Student: How does a binder grip a surface where oily side chains sit among charged and polar ones?

Tutor: It has to cover the oily parts while leaving the polar groups with partners or water. That is the problem on this largely helical face of a thiol reductase thioredoxin from Bacteroidota. Every structure and outcome here is computed, with no experiment behind it.

Student: Here is the target: MKKAAAILLILIIGCTNNLNQEAYSDNREETILLGPINWDGLTSSSYAEWFNPNYLNYQVDSVSLEAVSGNISDIKIIMFMGTWCEDSQLQVPQFYRILDHMKFDLSNMNSFALDRLESRKLVSPQKVEEEYNITHVPTMIFFREGKEIGRITEFPERTLEKDMASIIGG

And the starting minibinder, 71 residues long: NLDEEYKKIQRMYEEFVEIYEEYKEEHPDEEFEDMEPDLYELFKKRFPDQPNVEDYFLVLFRVLSSELKKQ

Predicted structure:
């Protein structure tokens, strides 16, 4: 009983200790999210000020998504963003809106917030951005069966929906 | 414009919390996740003229769920 309870507590602490951590960015002179993040972090504190309205105001192009709406259950996503980045502040809420429209299970997405140094290098304590060669934010990477099938870097070529449909359907 | 929309959403959230607190007092044994259909109907009655009211509810329900987990 006590050992089982202790093990469960350790796992819960380990899972949440890194999540939605705030850091002060000297270069920006502001607080940012840094490392693993999720919906809860993005809808909290000052981040909600851009996340919530951008999410709610976005009208999803459902026509572009029709061909792939039934084929998203085997997709995994890794997303990188900067809470300081205007492109991320616009597109990440829109991306969440699209995923919700498609009934995507958000537990299949891992998201990371990065800082950008004066050198313009993107950084985080976990350095996951190095493993995926992240050069710009936002970046959304799509995987099927453990293989990267495409990514959207900084801006979609057409729209988020059309780029996603091409990646997922192709 | 973004700031004004955020303030509107924040006011709607404050009213939604009131709806939840009143509902919880009347249904103390119900789990939050099971409250969703009844909370939606009460929210819709509170904001009868809000376009896309379901979308607003879904966001605010998820925000409240997240806040309750912090407690």
């Amino acid at each position: 009983m006590k050992k089982a309870a202790a093990i469960l507590l350790i796992l819960i602490i380990g899972c949440t200790n890194n999540l939605n951590q705030e850091a002060y960015s000297d270069n920006r002179e502001e607080t940012i999210l840094l490392g693993p993040i999720n919906w809860d972090g993005l809808t909290s504190s000052s981040y909600a000020e851009w996340f919530n309205p951008n999410y709610l105001n976005y009208q999803v192009d459902s026509v572009s998504l029709e061909a792939v709406s039934g084929n998203i259950s085997d997709i995994k996503i890794i997303m990188f963003m900067g809470t300081w980045c205007e492109d991320s502040q616009l597109q990440v809420p829109q991306f969440y809106r699209i995923l919700d429209h498609m009934k995507f299970d958000l537990s299949n997405m891992n998201s990371f917030a990065l800082d950008r140094l004066e050198s313009r290098k993107l950084v985080s304590p976990q350095k996951v951005e190095e493993e995926y060669n992240i050069t710009h934010v936002p970046t959304m990477i799509f995987f099927r069966e453990g293989k990267e099938i495409g990514r959207i870097t900084e801006f979609p070529e057409r729209t988020l929906e059309k780029d996603m449909a091409s990646i997922i359907g192709g | 414009n973004l700031d004004e929309e955020y303030k509107k959403i924040q006011r709607m959230y404050e009213e939604f919390v009131e709806i939840y607190e009143e509902y919880k007092e009347e249904h103390p044994d119900e789990e939050f996740e099971d409250m969703e259909p009844d909370l939606y109907e009460l929210f819709k009655k509170r904001f009868p003229d809000q376009p896309n009211v379901e979308d607003y509810f879904l966001v605010l329900f998820r925000v409240l769920s997240s806040e309750l987990k912090k407690q």

How do they meet?

Tutor: On binder helix 1, L2 rests on target W50 and P53, Y6 on A48 and E49, and I9 on N52, P53 and L56. On helix 3, V59 meets target W39, Y55 and L56, and Y56 also touches L56. Binder D55 and R62 form salt bridges with target R97 and D100, while S66 and K70 hydrogen-bond to target D40 and S44.

Student: Taking the best design so far as the parent each time, does the binder swap L2→N weaken the interaction?

Tutor: Yes, it is predicted to. Leucine covers target W50 and P53, whereas the asparagine design finds no reliable placement. A polar amide is probably a poor partner for those rings.

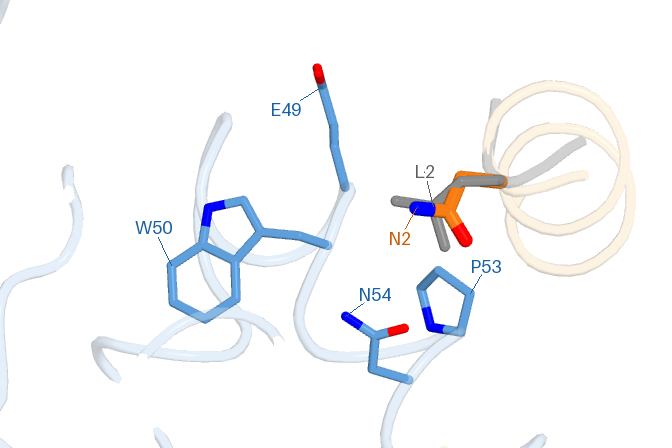
L2→N, overlaid on the parent's pose near target W50 and P53, with the old side chain gray, the new one orange and target residues blue. Each close-up shows one of several predicted models, with close polar atoms joined by dashes; the text follows the consensus of the predictions, so the two can differ.

Student: Is E67→L an improvement in binding?

Tutor: No, a large predicted regression. Binder E67, on helix 3, has no lasting contact with the target, yet with leucine the pose becomes uncertain. The contacts don't explain why.

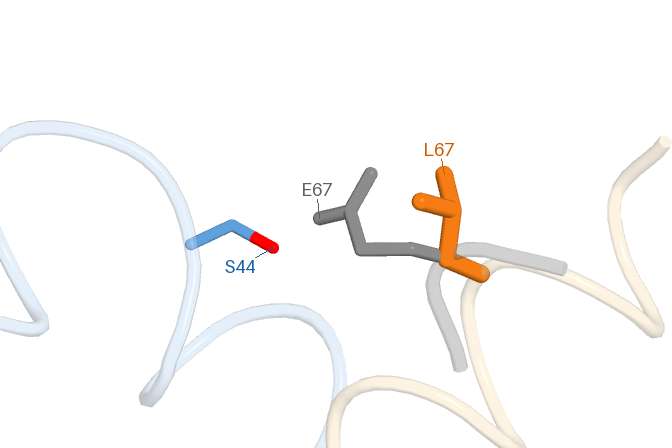
E67→L, overlaid on the parent's pose near target S44.

Student: Would I regret ordering Y6→I?

Tutor: Probably; modelled binding gets much worse. The tyrosine lies against target A48 and E49, and the isoleucine design has no dependable pose. A short, branched side chain may be unable to replace that broad ring.

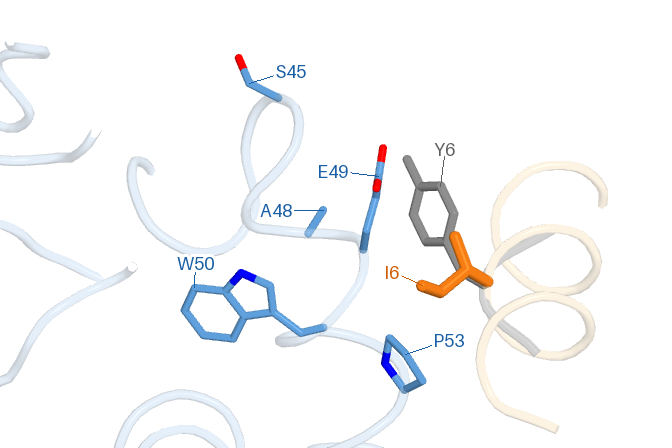
Y6→I, overlaid on the parent's pose near target A48 and E49.

Student: How does V63→I compare with the parent?

Tutor: It is predicted to outperform it. On helix 3, valine only grazes target W39 and T43, while isoleucine settles against both. The extra carbon plausibly closes a gap. This design becomes the parent.

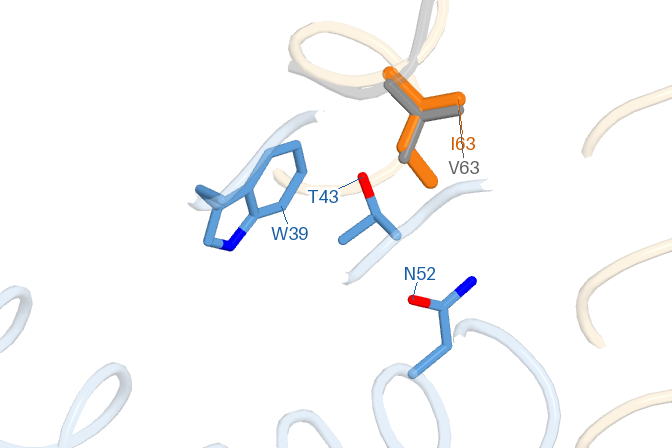
V63→I beside target W39, T43 and N52.

Student: With I63 in place, is L2→N worth synthesizing for tighter binding?

Tutor: No, it is expected to bind far worse. Again, leucine's contacts with target W50 and P53 give way to an uncertain pose. The gain on helix 3 doesn't appear to compensate.

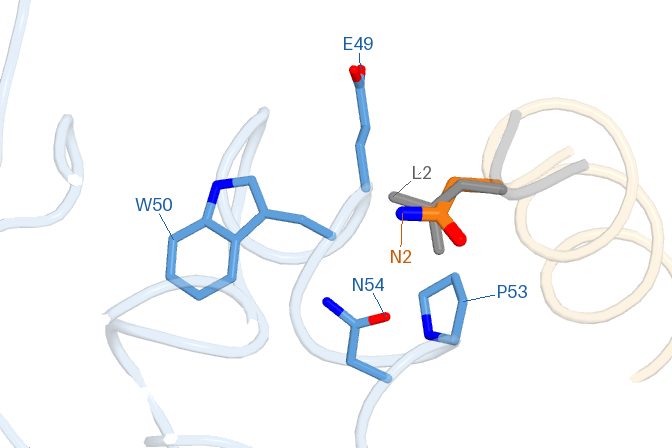
L2→N in the I63 design, beside target W50 and P53.

Student: Does E5→L weaken the interaction?

Tutor: Yes, in the prediction. On helix 1, glutamate just brushes target P53 and N57, and leucine presses against both. But binder I63 loses its contact with target W39, so a local gain may come at a cost across the interface. E5 stays.

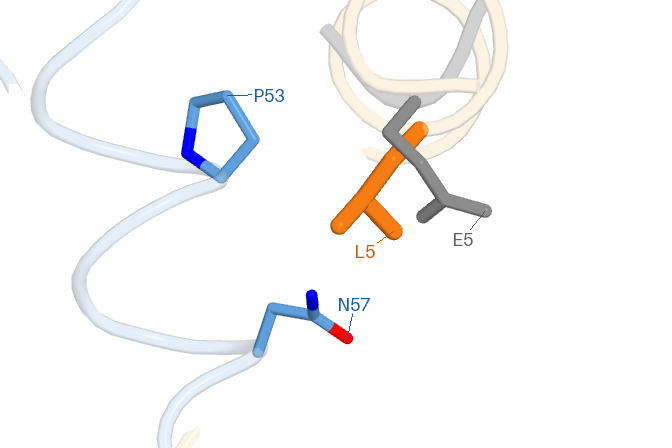
E5→L beside target P53 and N57.

Student: Does V59→L improve binding?

Tutor: Yes, a large computed improvement. Leucine keeps valine's contacts with target W39, Y55 and L56 and reaches N52 too, probably filling this mostly nonpolar patch better. Binder I63 slips off target W39 and S66 stops packing against D40, so losing the W39 contact at 63 needn't sink a design. The parent now carries L59 and I63.

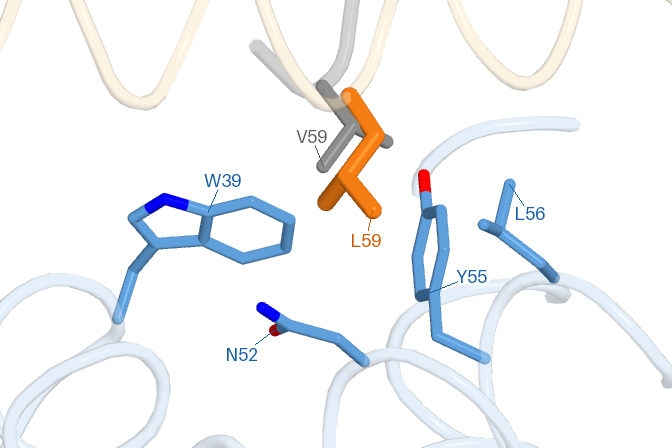
V59→L among target W39, N52, Y55 and L56.

Student: Would I regret ordering L2→N on this parent?

Tutor: Probably; predicted binding gets worse. Here leucine touches target W50, P53 and N54, and asparagine keeps only P53. Binder E5 moves onto P53 too, but that seemingly can't repay uncovering the tryptophan.

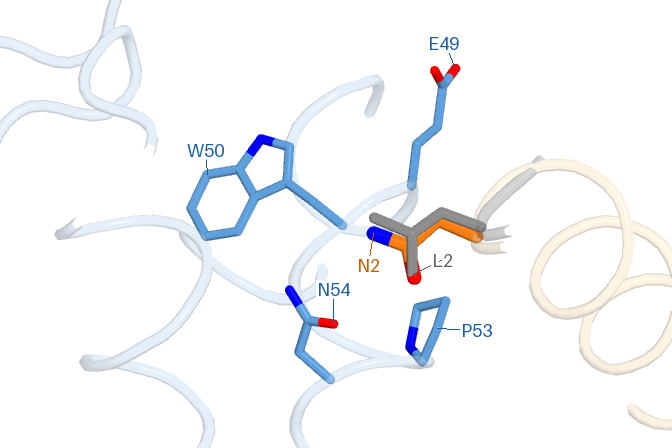
L2→N in the L59 design, beside target W50, P53 and N54.

Student: How does the binder swap Y56→L measure up?

Tutor: It is expected to underperform the parent. Either side chain touches the target's L56, but after the swap binder L59 no longer does. The tyrosine may help position its neighbor on helix 3.

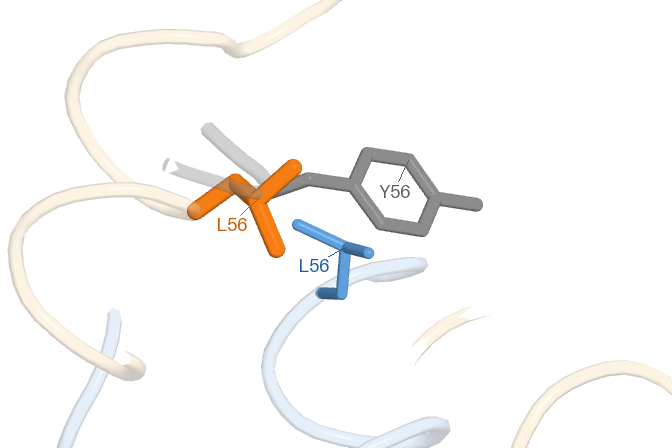
Binder Y56→L beside the target's L56.

Student: Is V53→A worth synthesizing?

Tutor: No, it is predicted to bind worse. Neither side chain at this helix 3 position stays in touch with the target, so the contacts offer no reason. Valine might support the binder's own fold, but that is a guess.

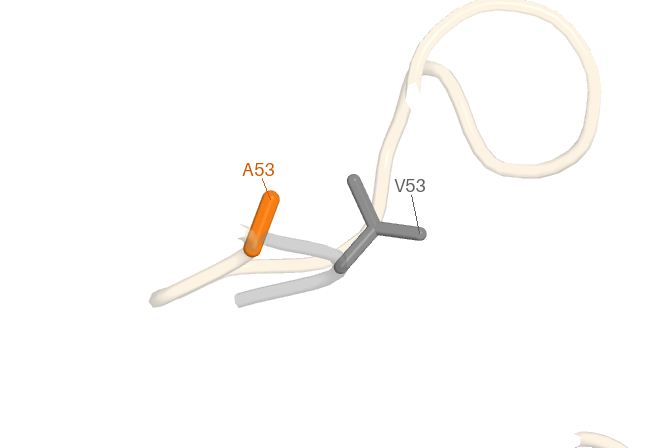
V53→A, with no target residue near enough to draw.

Student: Does L2→G weaken the interaction?

Tutor: Yes, sharply, according to the prediction. Leucine's packing on target W50, P53 and N54 shrinks to faint contact with E49 and P53, though binder E5 gains P53. Glycine has no side chain to cover the rings, and it can also loosen a helix.

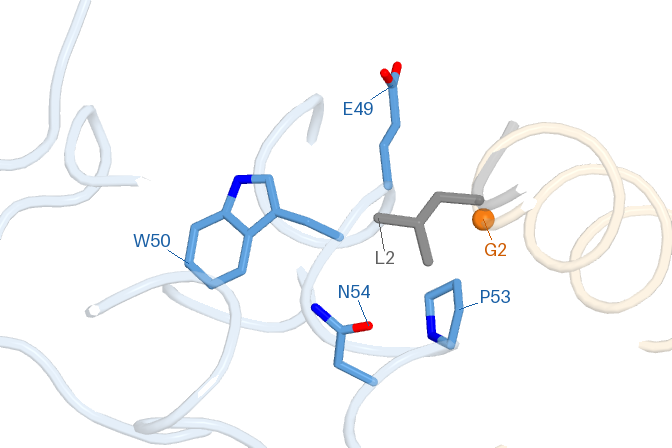
L2→G beside target E49, W50, P53 and N54.

Student: Is Y6→M an improvement?

Tutor: No, a large modelled regression. Tyrosine's contacts with target A48 and E49 are replaced by a pose too uncertain to read. Flexible methionine and branched isoleucine both fall short, suggesting that greasiness isn't enough. The ring, its hydroxyl or both may matter.

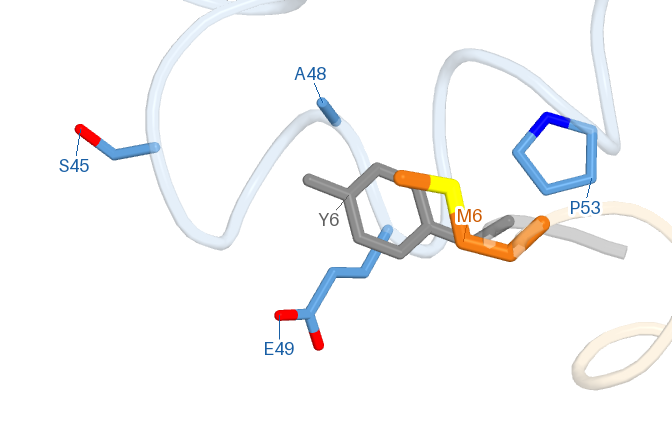
Y6→M beside target S45, A48, E49 and P53.

Student: Is L2→A an order I'd regret?

Tutor: Probably; computed binding is much worse. Alanine keeps target P53 but loses W50 and N54, and binder E5 again picks up P53. Since alanine suits helices, this points to missing bulk more than to a loosened backbone.

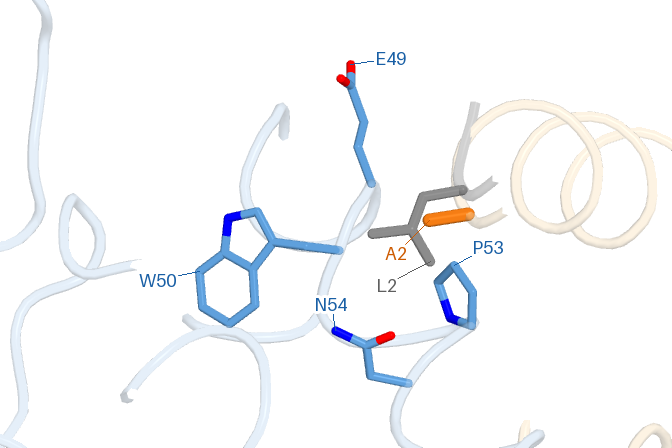
L2→A beside target W50, P53 and N54.

Student: How does L2→M stand against the parent?

Tutor: It likely underperforms, going by the prediction. Methionine holds target W50 and P53 but gives up N54, while binder E5 gains P53. It costs less than alanine or glycine, which fits a need for nonpolar bulk, but leucine's branched shape seems to sit better.

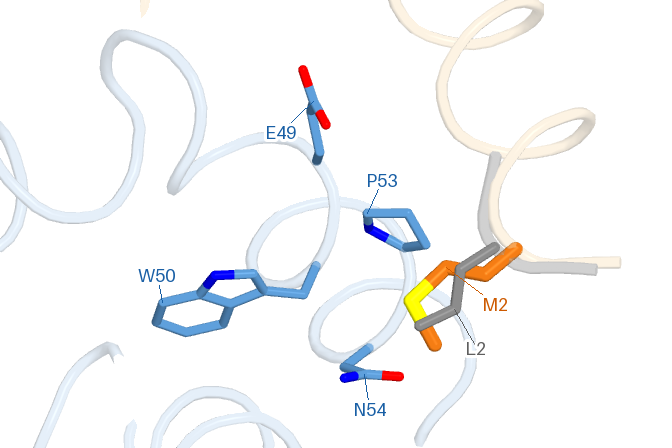
L2→M beside target W50, P53 and N54.

Student: Is L59→F worth synthesizing for tighter binding?

Tutor: Yes, the prediction favors it. Phenylalanine retains leucine's contacts with target W39, N52, Y55 and L56 and adds T43, while binder I63 regains W39. From valine through leucine to phenylalanine, each larger side chain does better, suggesting a roomy patch that welcomes a ring. This swap is kept.

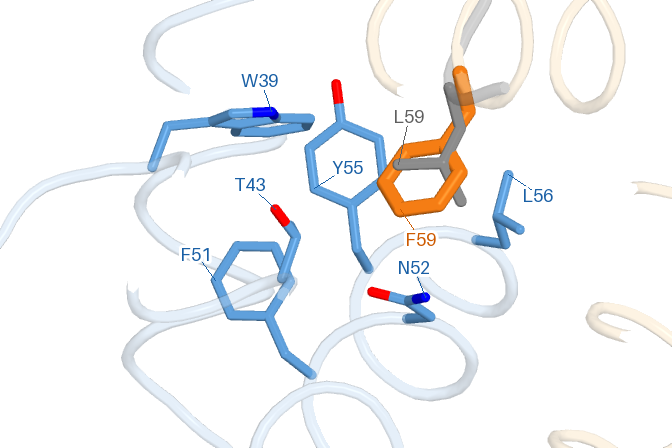
L59→F among target W39, T43, F51, N52, Y55 and L56.

Student: Which design is best overall?

Tutor: The one carrying V59→F and V63→I, which has a confidently modelled interface and is predicted to bind far better than the start: NLDEEYKKIQRMYEEFVEIYEEYKEEHPDEEFEDMEPDLYELFKKRFPDQPNVEDYFLFLFRILSSELKKQ

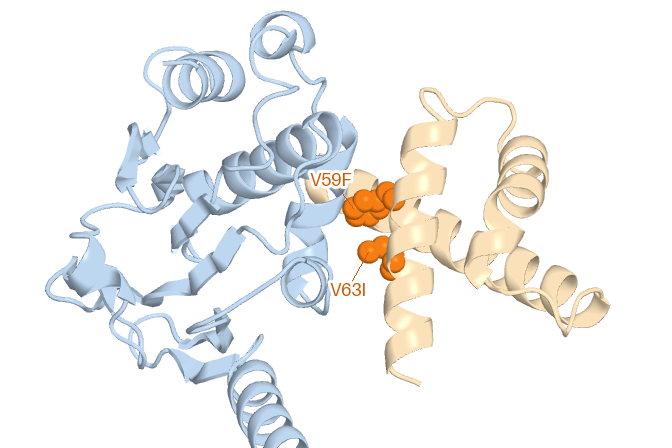
The final complex, with the target pale blue, the binder pale orange and the side chains that differ from the start as orange spheres.

Student: So what does this target want from a binder?

Tutor: On helix 3, the predictions favor a large hydrophobic side chain at 59, with phenylalanine the best of those tried, spanning target W39, T43, N52, Y55 and L56. They also favor isoleucine at 63 against W39, and tyrosine at 56 against the target's L56. On helix 1, they favor leucine at 2 over target W50 and P53, and tyrosine at 6 along A48, E49 and P53.

Binder I9's packing, the salt bridges from D55 and R62 to target R97 and D100, and the hydrogen bond from S66 to target D40 all appear in the final model, though no swap tests them.

The predictions argue against small or polar residues at binder position 2, against trading either tyrosine for the nonaromatic side chains tried, and against trimming V53. They also disfavor leucine in place of E5 or E67. Added nonpolar bulk pays where it fills the patch around target W39.